# Fitting a nanobody to a bacterial S4 domain

How does one protein cover a surface where greasy side chains, charged groups and an open strand edge lie side by side? Burying the greasy parts is favorable, but polar groups that lose their water need new partners. We meet this problem on a bacterial RNA-binding S4 domain-containing protein. The structures and binding effects discussed here are model predictions, not experimental findings.

The target sequence: MPSTQPITEDYIKLDSFLKWQNLVDTGGAAKQMIQDGEIRVNGKIETRRGRKLVKGDKVTFKGKTLTVEI

The starting nanobody: QVQLQESGGGLVQPGSSLRLSCAASGFDISESNMAWVRQAPGKGPEWVSSIQAREGNTWYATSVKGRFSISRDNPSKTLYLQMNSLRPEDSAVYYCARGTITEEGTFKVYRGQGTQVTVSS

The predicted pose of the binder on its target:
Amino acid sequence: MPSTQPITEDYIKLDSFLKWQNLVDTGGAAKQMIQDGEIRVNGKIETRRGRKLVKGDKVTFKGKTLTVEI
Amino acid sequence: QVQLQESGGGLVQPGSSLRLSCAASGFDISESNMAWVRQAPGKGPEWVSSIQAREGNTWYATSVKGRFSISRDNPSKTLYLQMNSLRPEDSAVYYCARGTITEEGTFKVYRGQGTQVTVSS
Repeated sequence: MPSTQPITEDYIKLDSFLKWQNLVDTGGAAKQMIQDGEIRVNGKIETRRGRKLVKGDKVTFKGKTLTVEI
Repeated sequence: QVQLQESGGGLVQPGSSLRLSCAASGFDISESNMAWVRQAPGKGPEWVSSIQAREGNTWYATSVKGRFSISRDNPSKTLYLQMNSLRPEDSAVYYCARGTITEEGTFKVYRGQGTQVTVSS
């Protein structure tokens, strides 16, 4: 039996995603990368730290792309 | 097979402390990125803290930094969240979460059923 439980609005904010992905050492580094335009969401540069990432979104940074499934 | 079971929530007064536990089974907790996510009524989920697979580096949301502490005990397969100086705005259902990356490059999140924390005078 899967332990997946419903949350009414399943998303993760972009800055939280980057921090959790082991890609930045601190929240300051994630903020800088996003605001400097180093991050793409669904192929477009995203500069908002609070961008809501939902199931199916693709995040591209440092030459790699991850698909979100939350 | 993968199971996450949160416990330790309750009704407490402002300024109190609580320690949440998450019993993990079906995977090696030390090899997974683990997190605590909370959701208050009518609000979106907030990722409040995480602990990195293997190295164990930690991260905290600004809203809880300095008050909350994440830890894990690998032999007992348990993840903890120590919550100090609790405030009414900390009231939420708290979920233990496990993040994995598949060979296809998909970031998947597994969650437990949650434990209710209510901070009220």

Numbering runs sequentially along each chain and follows no antibody scheme.

At the outset, the binder's Asn33, Ala35, Trp47, Ser50, Ala97, Phe107 and Val109 surround target Trp20. The binder's third variable loop, CDR3, pairs backbone to backbone with target Thr67 and Glu69. Each variant is made from, and compared with, the best design so far, which we call the reference.

## Around the target's Trp20 helix

Does a variant with histidine in place of Gln52 and threonine in place of Ile101 outperform the reference? No, predicted binding is on par, so the reference stands. His52 keeps the hydrogen bond to target Asn22, adds one to the target's Lys19 backbone and touches its Trp20. Thr101 trades packing against target Leu66 for a hydrogen bond to target Gln21. The pose shifts and the framework gains contacts, yet these bring no net benefit.

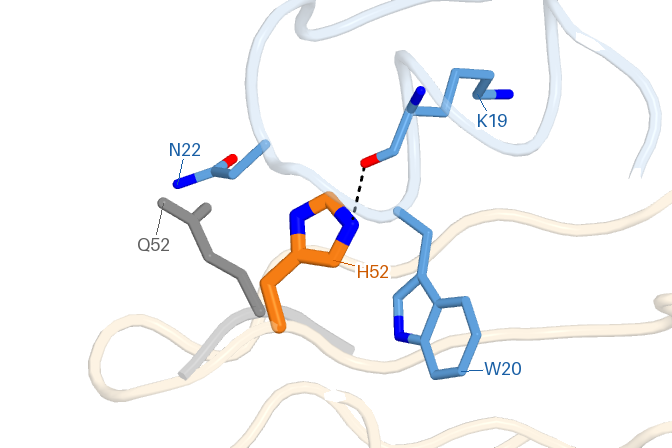
Histidine (orange) in place of Gln52 (gray), with target Lys19, Trp20 and Asn22 in blue. Each close-up shows one of several predicted models, with close polar atoms joined by dashes; the text counts only contacts that most of the models share.

Do phenylalanine in place of Ala35 and leucine in place of Gly99 loosen the hold? Yes, the predicted hold is reduced. Ala35 rests against target Trp20 and Gly99 grazes it, whereas the variant cannot be placed reliably. Crowding is plausible, though we cannot say from which replacement.

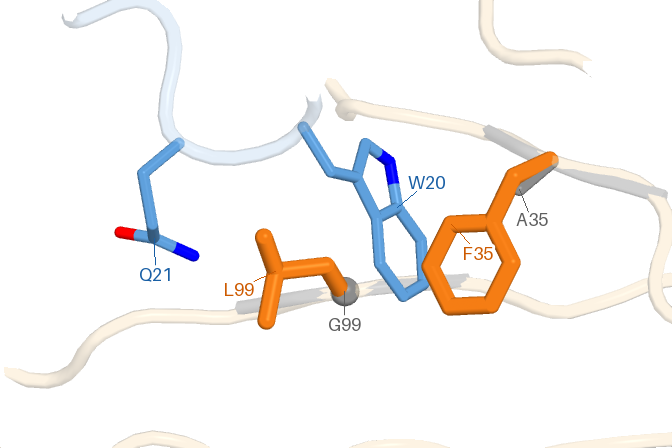
Phenylalanine in place of Ala35 and leucine in place of Gly99, laid onto the reference pose with target Trp20 and Gln21.

Is binding lost with aspartate in place of Asn33, leucine in place of Arg98, serine in place of Gly105 and glutamine in place of Thr106? No, it is predicted to be preserved, and the reference stays. Asp33 still touches target Trp20 but loses the hydrogen bond to its backbone, while position 98 remains peripheral. Gln106 only brushes target Glu69, where threonine packed. Ser105 keeps the pairing with target Thr67, which uses backbone atoms alone.

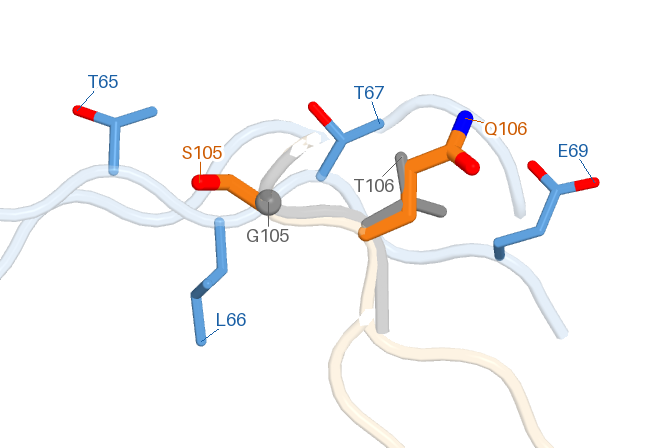
Serine in place of Gly105 and glutamine in place of Thr106, with target Thr65, Leu66, Thr67 and Glu69.

Does histidine in place of Gln52, now with valine in place of Thr106, outperform the reference? It does in the prediction, and this variant becomes the reference. His52 exchanges a hydrogen bond to target Asn22 for one to the target's Lys19 backbone, and Val106 lies against target Glu69 as threonine did. The pose shifts, bringing binder Gln39 onto target Ile7 and Thr8. Since histidine also appears in a neutral variant, we cannot credit it alone.

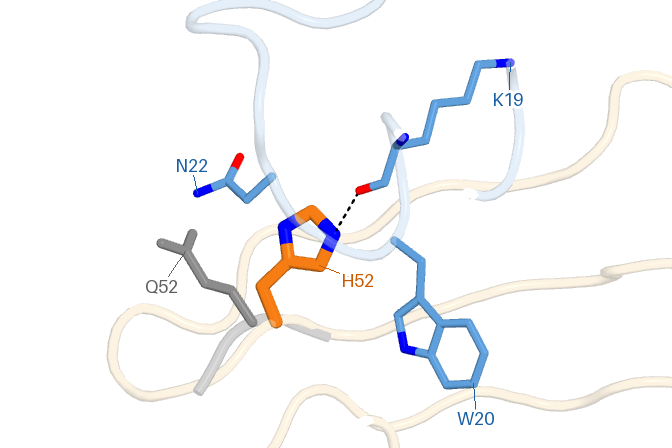
Histidine in place of Gln52, with target Lys19, Trp20 and Asn22.

Do tryptophan in place of Asn33 and valine in place of Met34 weaken the hold? Yes, the modelled hold is weaker. Asn33 hydrogen bonds to the backbone of target Trp20, which Met34 hardly reaches. The variant has no dependable pose, perhaps because a bulky ring cannot fit where the small amide sat.

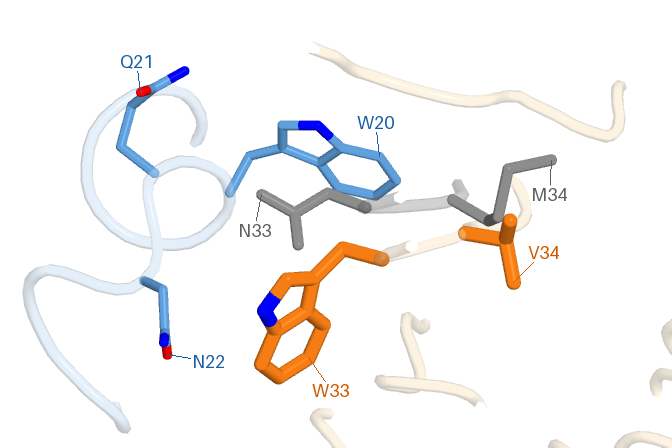
Tryptophan in place of Asn33 and valine in place of Met34, with target Trp20, Gln21 and Asn22.

## The rim and the pocket

Is binding lost with glycine in place of Ser30, serine in place of both Glu55 and Glu103, and isoleucine in place of Val106? No, predicted binding improves, and all four pass into the reference. Only position 106 steadily touches the target, at Glu69, both before and after. Binder His52 even loses its bond to target Lys19, and binder Phe107 leaves target Ile70. The contacts do not explain this gain.

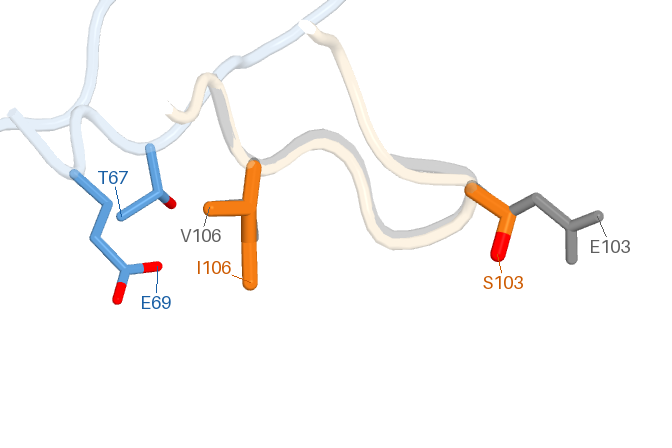
Isoleucine in place of Val106 and serine in place of Glu103, with target Thr67 and Glu69.

Does valine in place of Ala97 improve on the reference? No, it is predicted to underperform. Both side chains meet target Trp20, and the variant even adds contacts with target Glu9 and Ile70 elsewhere. A branched side chain may simply fit less comfortably against the ring than a methyl group.

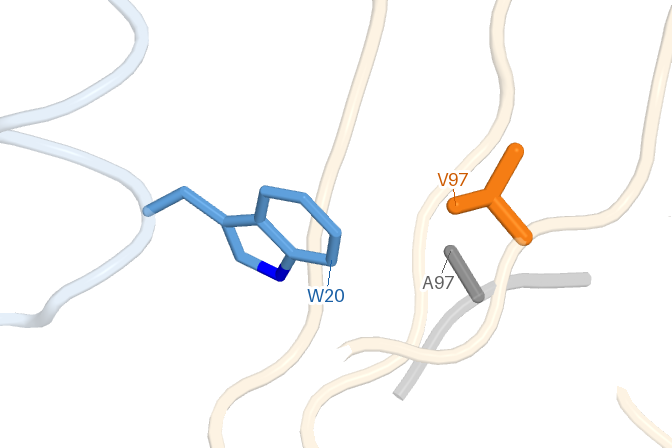
Valine in place of Ala97, with target Trp20.

Does aspartate in place of Ser50 reduce the hold? Yes, the computed hold falls sharply. Either residue touches target Trp20, so chemistry is the likelier cause. A carboxylate is costly to strip of water, and an aromatic surface offers little in return.

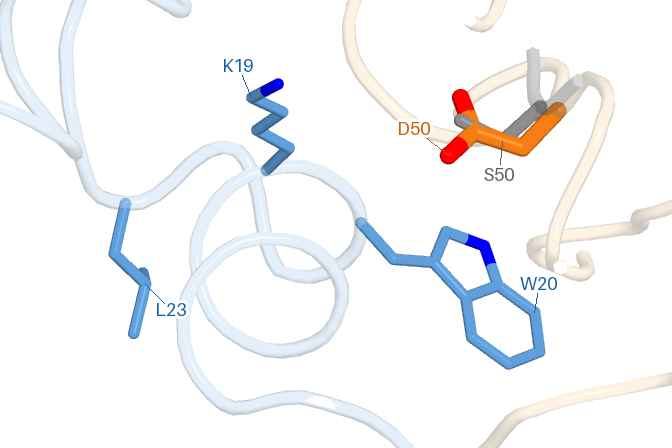
Aspartate in place of Ser50, with target Lys19, Trp20 and Leu23.

Is binding lost with glycine in place of Ala53? No, the predicted gain is large, and this becomes the reference. Neither residue steadily touches the target, but other contacts rearrange. Binder Asn33 moves its packing from target Trp20 to Gln21, binder Trp47 reaches target Lys19, and binder Trp59 hydrogen bonds to target Asn22. Glycine's backbone freedom may let CDR2 and its neighbors settle more closely.

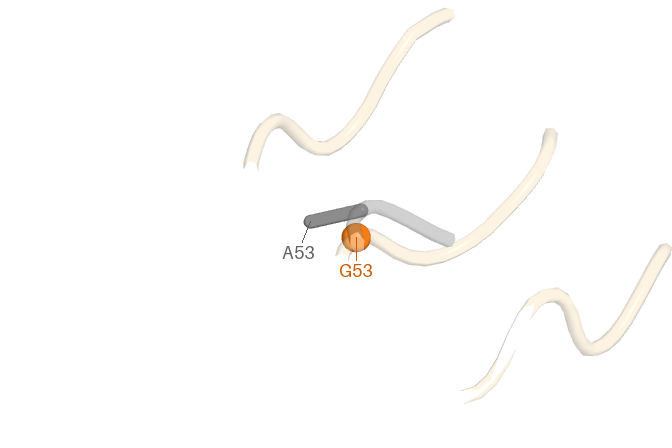
Glycine in place of Ala53, with no target residue near enough to draw.

Do tyrosine in place of Asn33 and asparagine in place of Ser55 beat the reference? No, the variant is predicted to fall far short. Asn33 now hydrogen bonds to target Trp20 and Gln21, while Ser55 only skims target Asn22. No reliable pose emerges, again suggesting that position 33 resists large rings, although neither ring is tested alone.

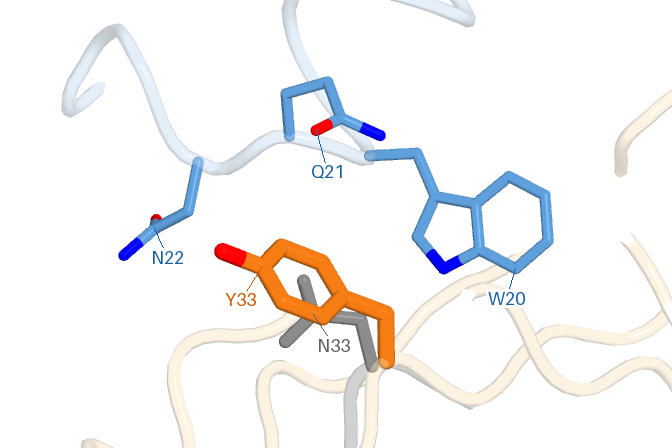
Tyrosine in place of Asn33, with target Trp20, Gln21 and Asn22.

## CDR3 and its neighbors

Does serine in place of Glu104 loosen the hold? Yes, the predicted hold is much weaker. Neither residue has a lasting target contact. Elsewhere, target Asn22 switches its hydrogen bond from binder Trp59 to Asn57, and the backbone of binder Met34 bonds to target Trp20. These changes do not readily explain so large a loss.

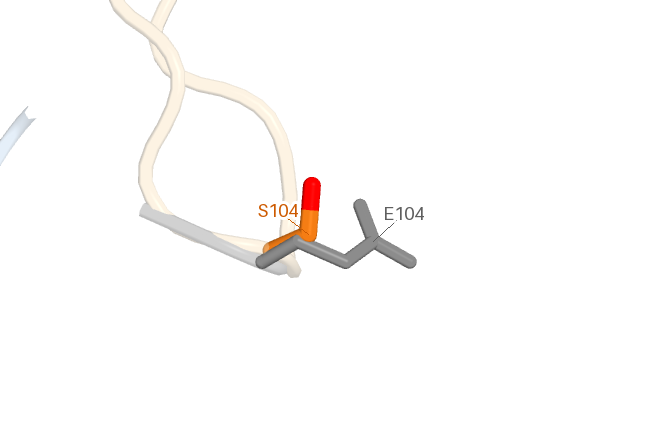
Serine in place of Glu104, with no target residue near enough to draw.

Is binding lost with glutamate in place of Gly99? Yes, predicted binding declines steeply. The glycine backbone hydrogen bonds to target Gln21, and the variant finds no convincing placement. So close an approach probably leaves little room for a long, charged side chain.

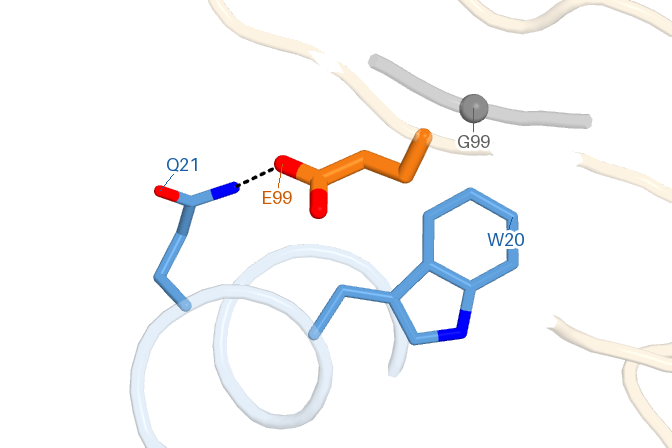
Glutamate in place of Gly99, with target Trp20 and Gln21.

Does threonine in place of Phe107 outperform the reference? No, it is predicted to do far worse. Phenylalanine nestles among target Phe17, Trp20, Gln21 and Val68 while its backbone pairs with the target strand. With threonine the pose becomes uncertain, presumably because a short polar side chain cannot fill that largely hydrophobic space.

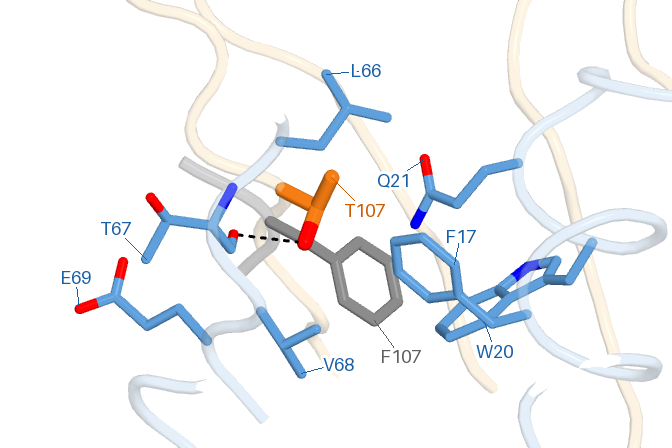
Threonine in place of Phe107, with target Phe17, Trp20, Gln21 and Leu66 through Glu69.

Is the hold reduced by methionine in place of His52, aspartate in place of Arg54, alanine in place of Gly99 and threonine in place of Ile101? Yes, the modelled hold is greatly reduced. Met52 and Ala99 lean on target Trp20, giving up hydrogen bonds to target Asn22 and Gln21. Thr101 gains a bond to that glutamine, and position 54 stays out of steady contact. In the shifted pose, binder Asn33 also loses its hydrogen bonds. The disrupted polar network may be responsible, but no single replacement can be blamed.

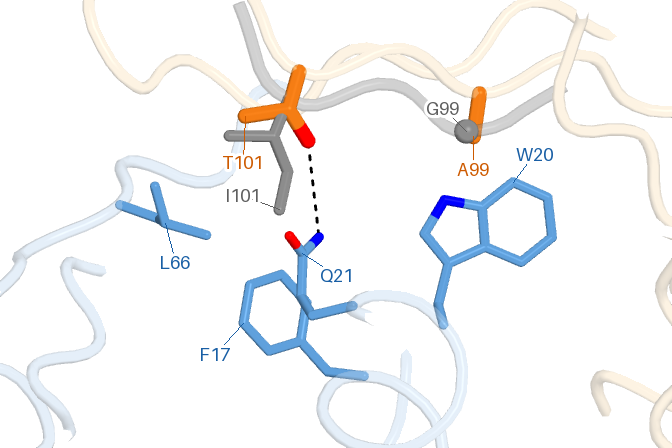
Threonine in place of Ile101 and alanine in place of Gly99, with target Phe17, Trp20, Gln21 and Leu66.

Is binding lost with serine in place of Gly99? Yes, computed binding declines. Where glycine bonded through its backbone, serine hydrogen bonds to target Trp20 and Gln21. However, binder Asn33 stops packing against that glutamine, and binder Gln39 loses contacts with target Ile7 and Thr8. Even a small side chain seems to unsettle the wider fit.

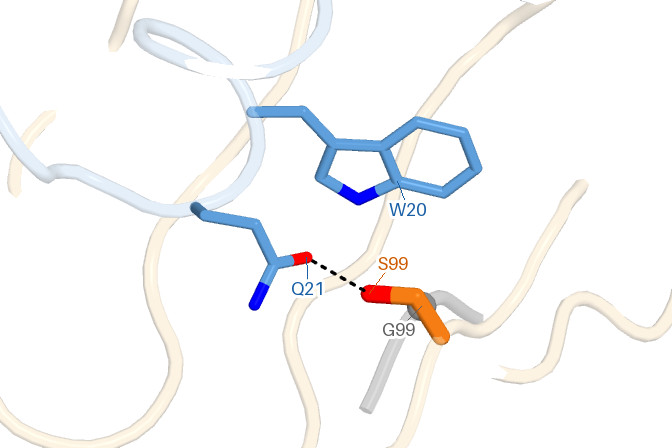
Serine in place of Gly99, with target Trp20 and Gln21.

Does a variant with serine in place of Ala35, alanine in place of Ser50, arginine in place of Asn57 and tyrosine in place of Val109 surpass the reference? No, its predicted binding is far poorer. Positions 35 and 50 still touch target Trp20, Arg57 reaches the backbone of target Val24 and Asp25, and Tyr109 adds a bond to target Asp10. But the pose shifts, and binder Gln39 lets go of target Ile7 and Thr8. The new contacts may come at the expense of better ones.

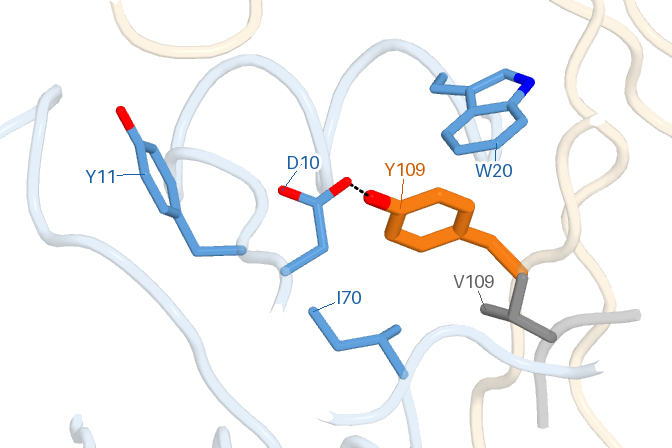
Tyrosine in place of Val109, with target Asp10, Tyr11, Trp20 and Ile70.

Does the hold weaken with alanine in place of Ser50, phenylalanine in place of Asn57, leucine in place of Phe107 and valine in place of Lys108? Yes, the predicted hold drops severely. In the reference, Ser50 meets target Trp20, Asn57 grazes target Asn22 and Lys108 lies along target Glu69, but the variant has no trustworthy pose to compare. Losing the Phe107 ring is a reasonable suspect, though it is not isolated here.

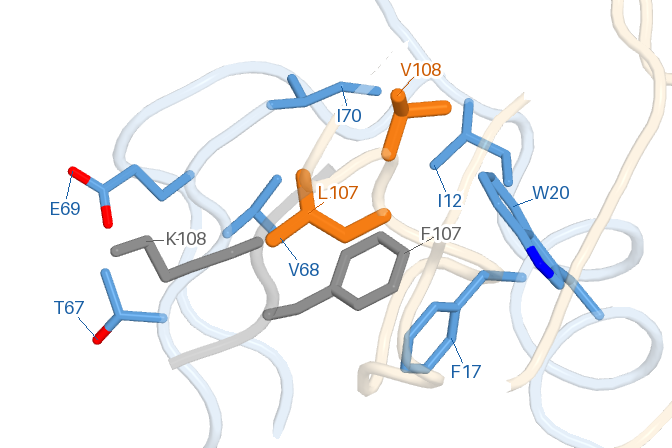
Leucine in place of Phe107 and valine in place of Lys108, laid onto the reference pose with target residues including Phe17, Trp20, Val68 and Glu69.

## The interface as a whole

The best design is the reference that acquired Gly53, and it is predicted to bind far better than the start. It also carries Gly30, His52, Ser55, Ser103 and Ile106.

Its sequence: QVQLQESGGGLVQPGSSLRLSCAASGFDIGESNMAWVRQAPGKGPEWVSSIHGRSGNTWYATSVKGRFSISRDNPSKTLYLQMNSLRPEDSAVYYCARGTITSEGIFKVYRGQGTQVTVSS

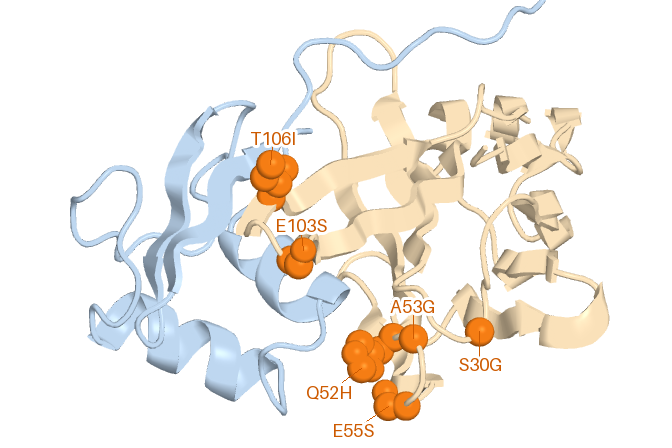
The final complex, with the target pale blue, the binder pale orange and side chains that differ from the start as orange spheres.

What, then, does this target want? The predictions favor a pocket for target Trp20 lined by the binder's small, uncharged Ala35, Ser50 and Ala97, and completed by hydrophobic Trp47, Val109 and the ring of Phe107. They favor backbone pairing between CDR3 and target Thr67 and Glu69, with a branched hydrophobic residue at binder position 106, although that choice is never tested alone.

Around this core, the favored design hydrogen bonds through Asn33 and the Gly99 backbone to target Gln21, and through His52 and Trp59 to target Asn22. Its framework Gln39 and Tyr95 hold the target's N-terminal stretch, and its Arg111 forms a salt bridge with target Asp10. Glycine at binder position 53 and glutamate at 104 are preferred despite making no steady contact.

The predictions argue against any of the tested side chains at binder position 99, added bulk at 97, negative charge at 50 and loss of the ring at 107. More tentatively, they also disfavor large aromatics at 33 and 35.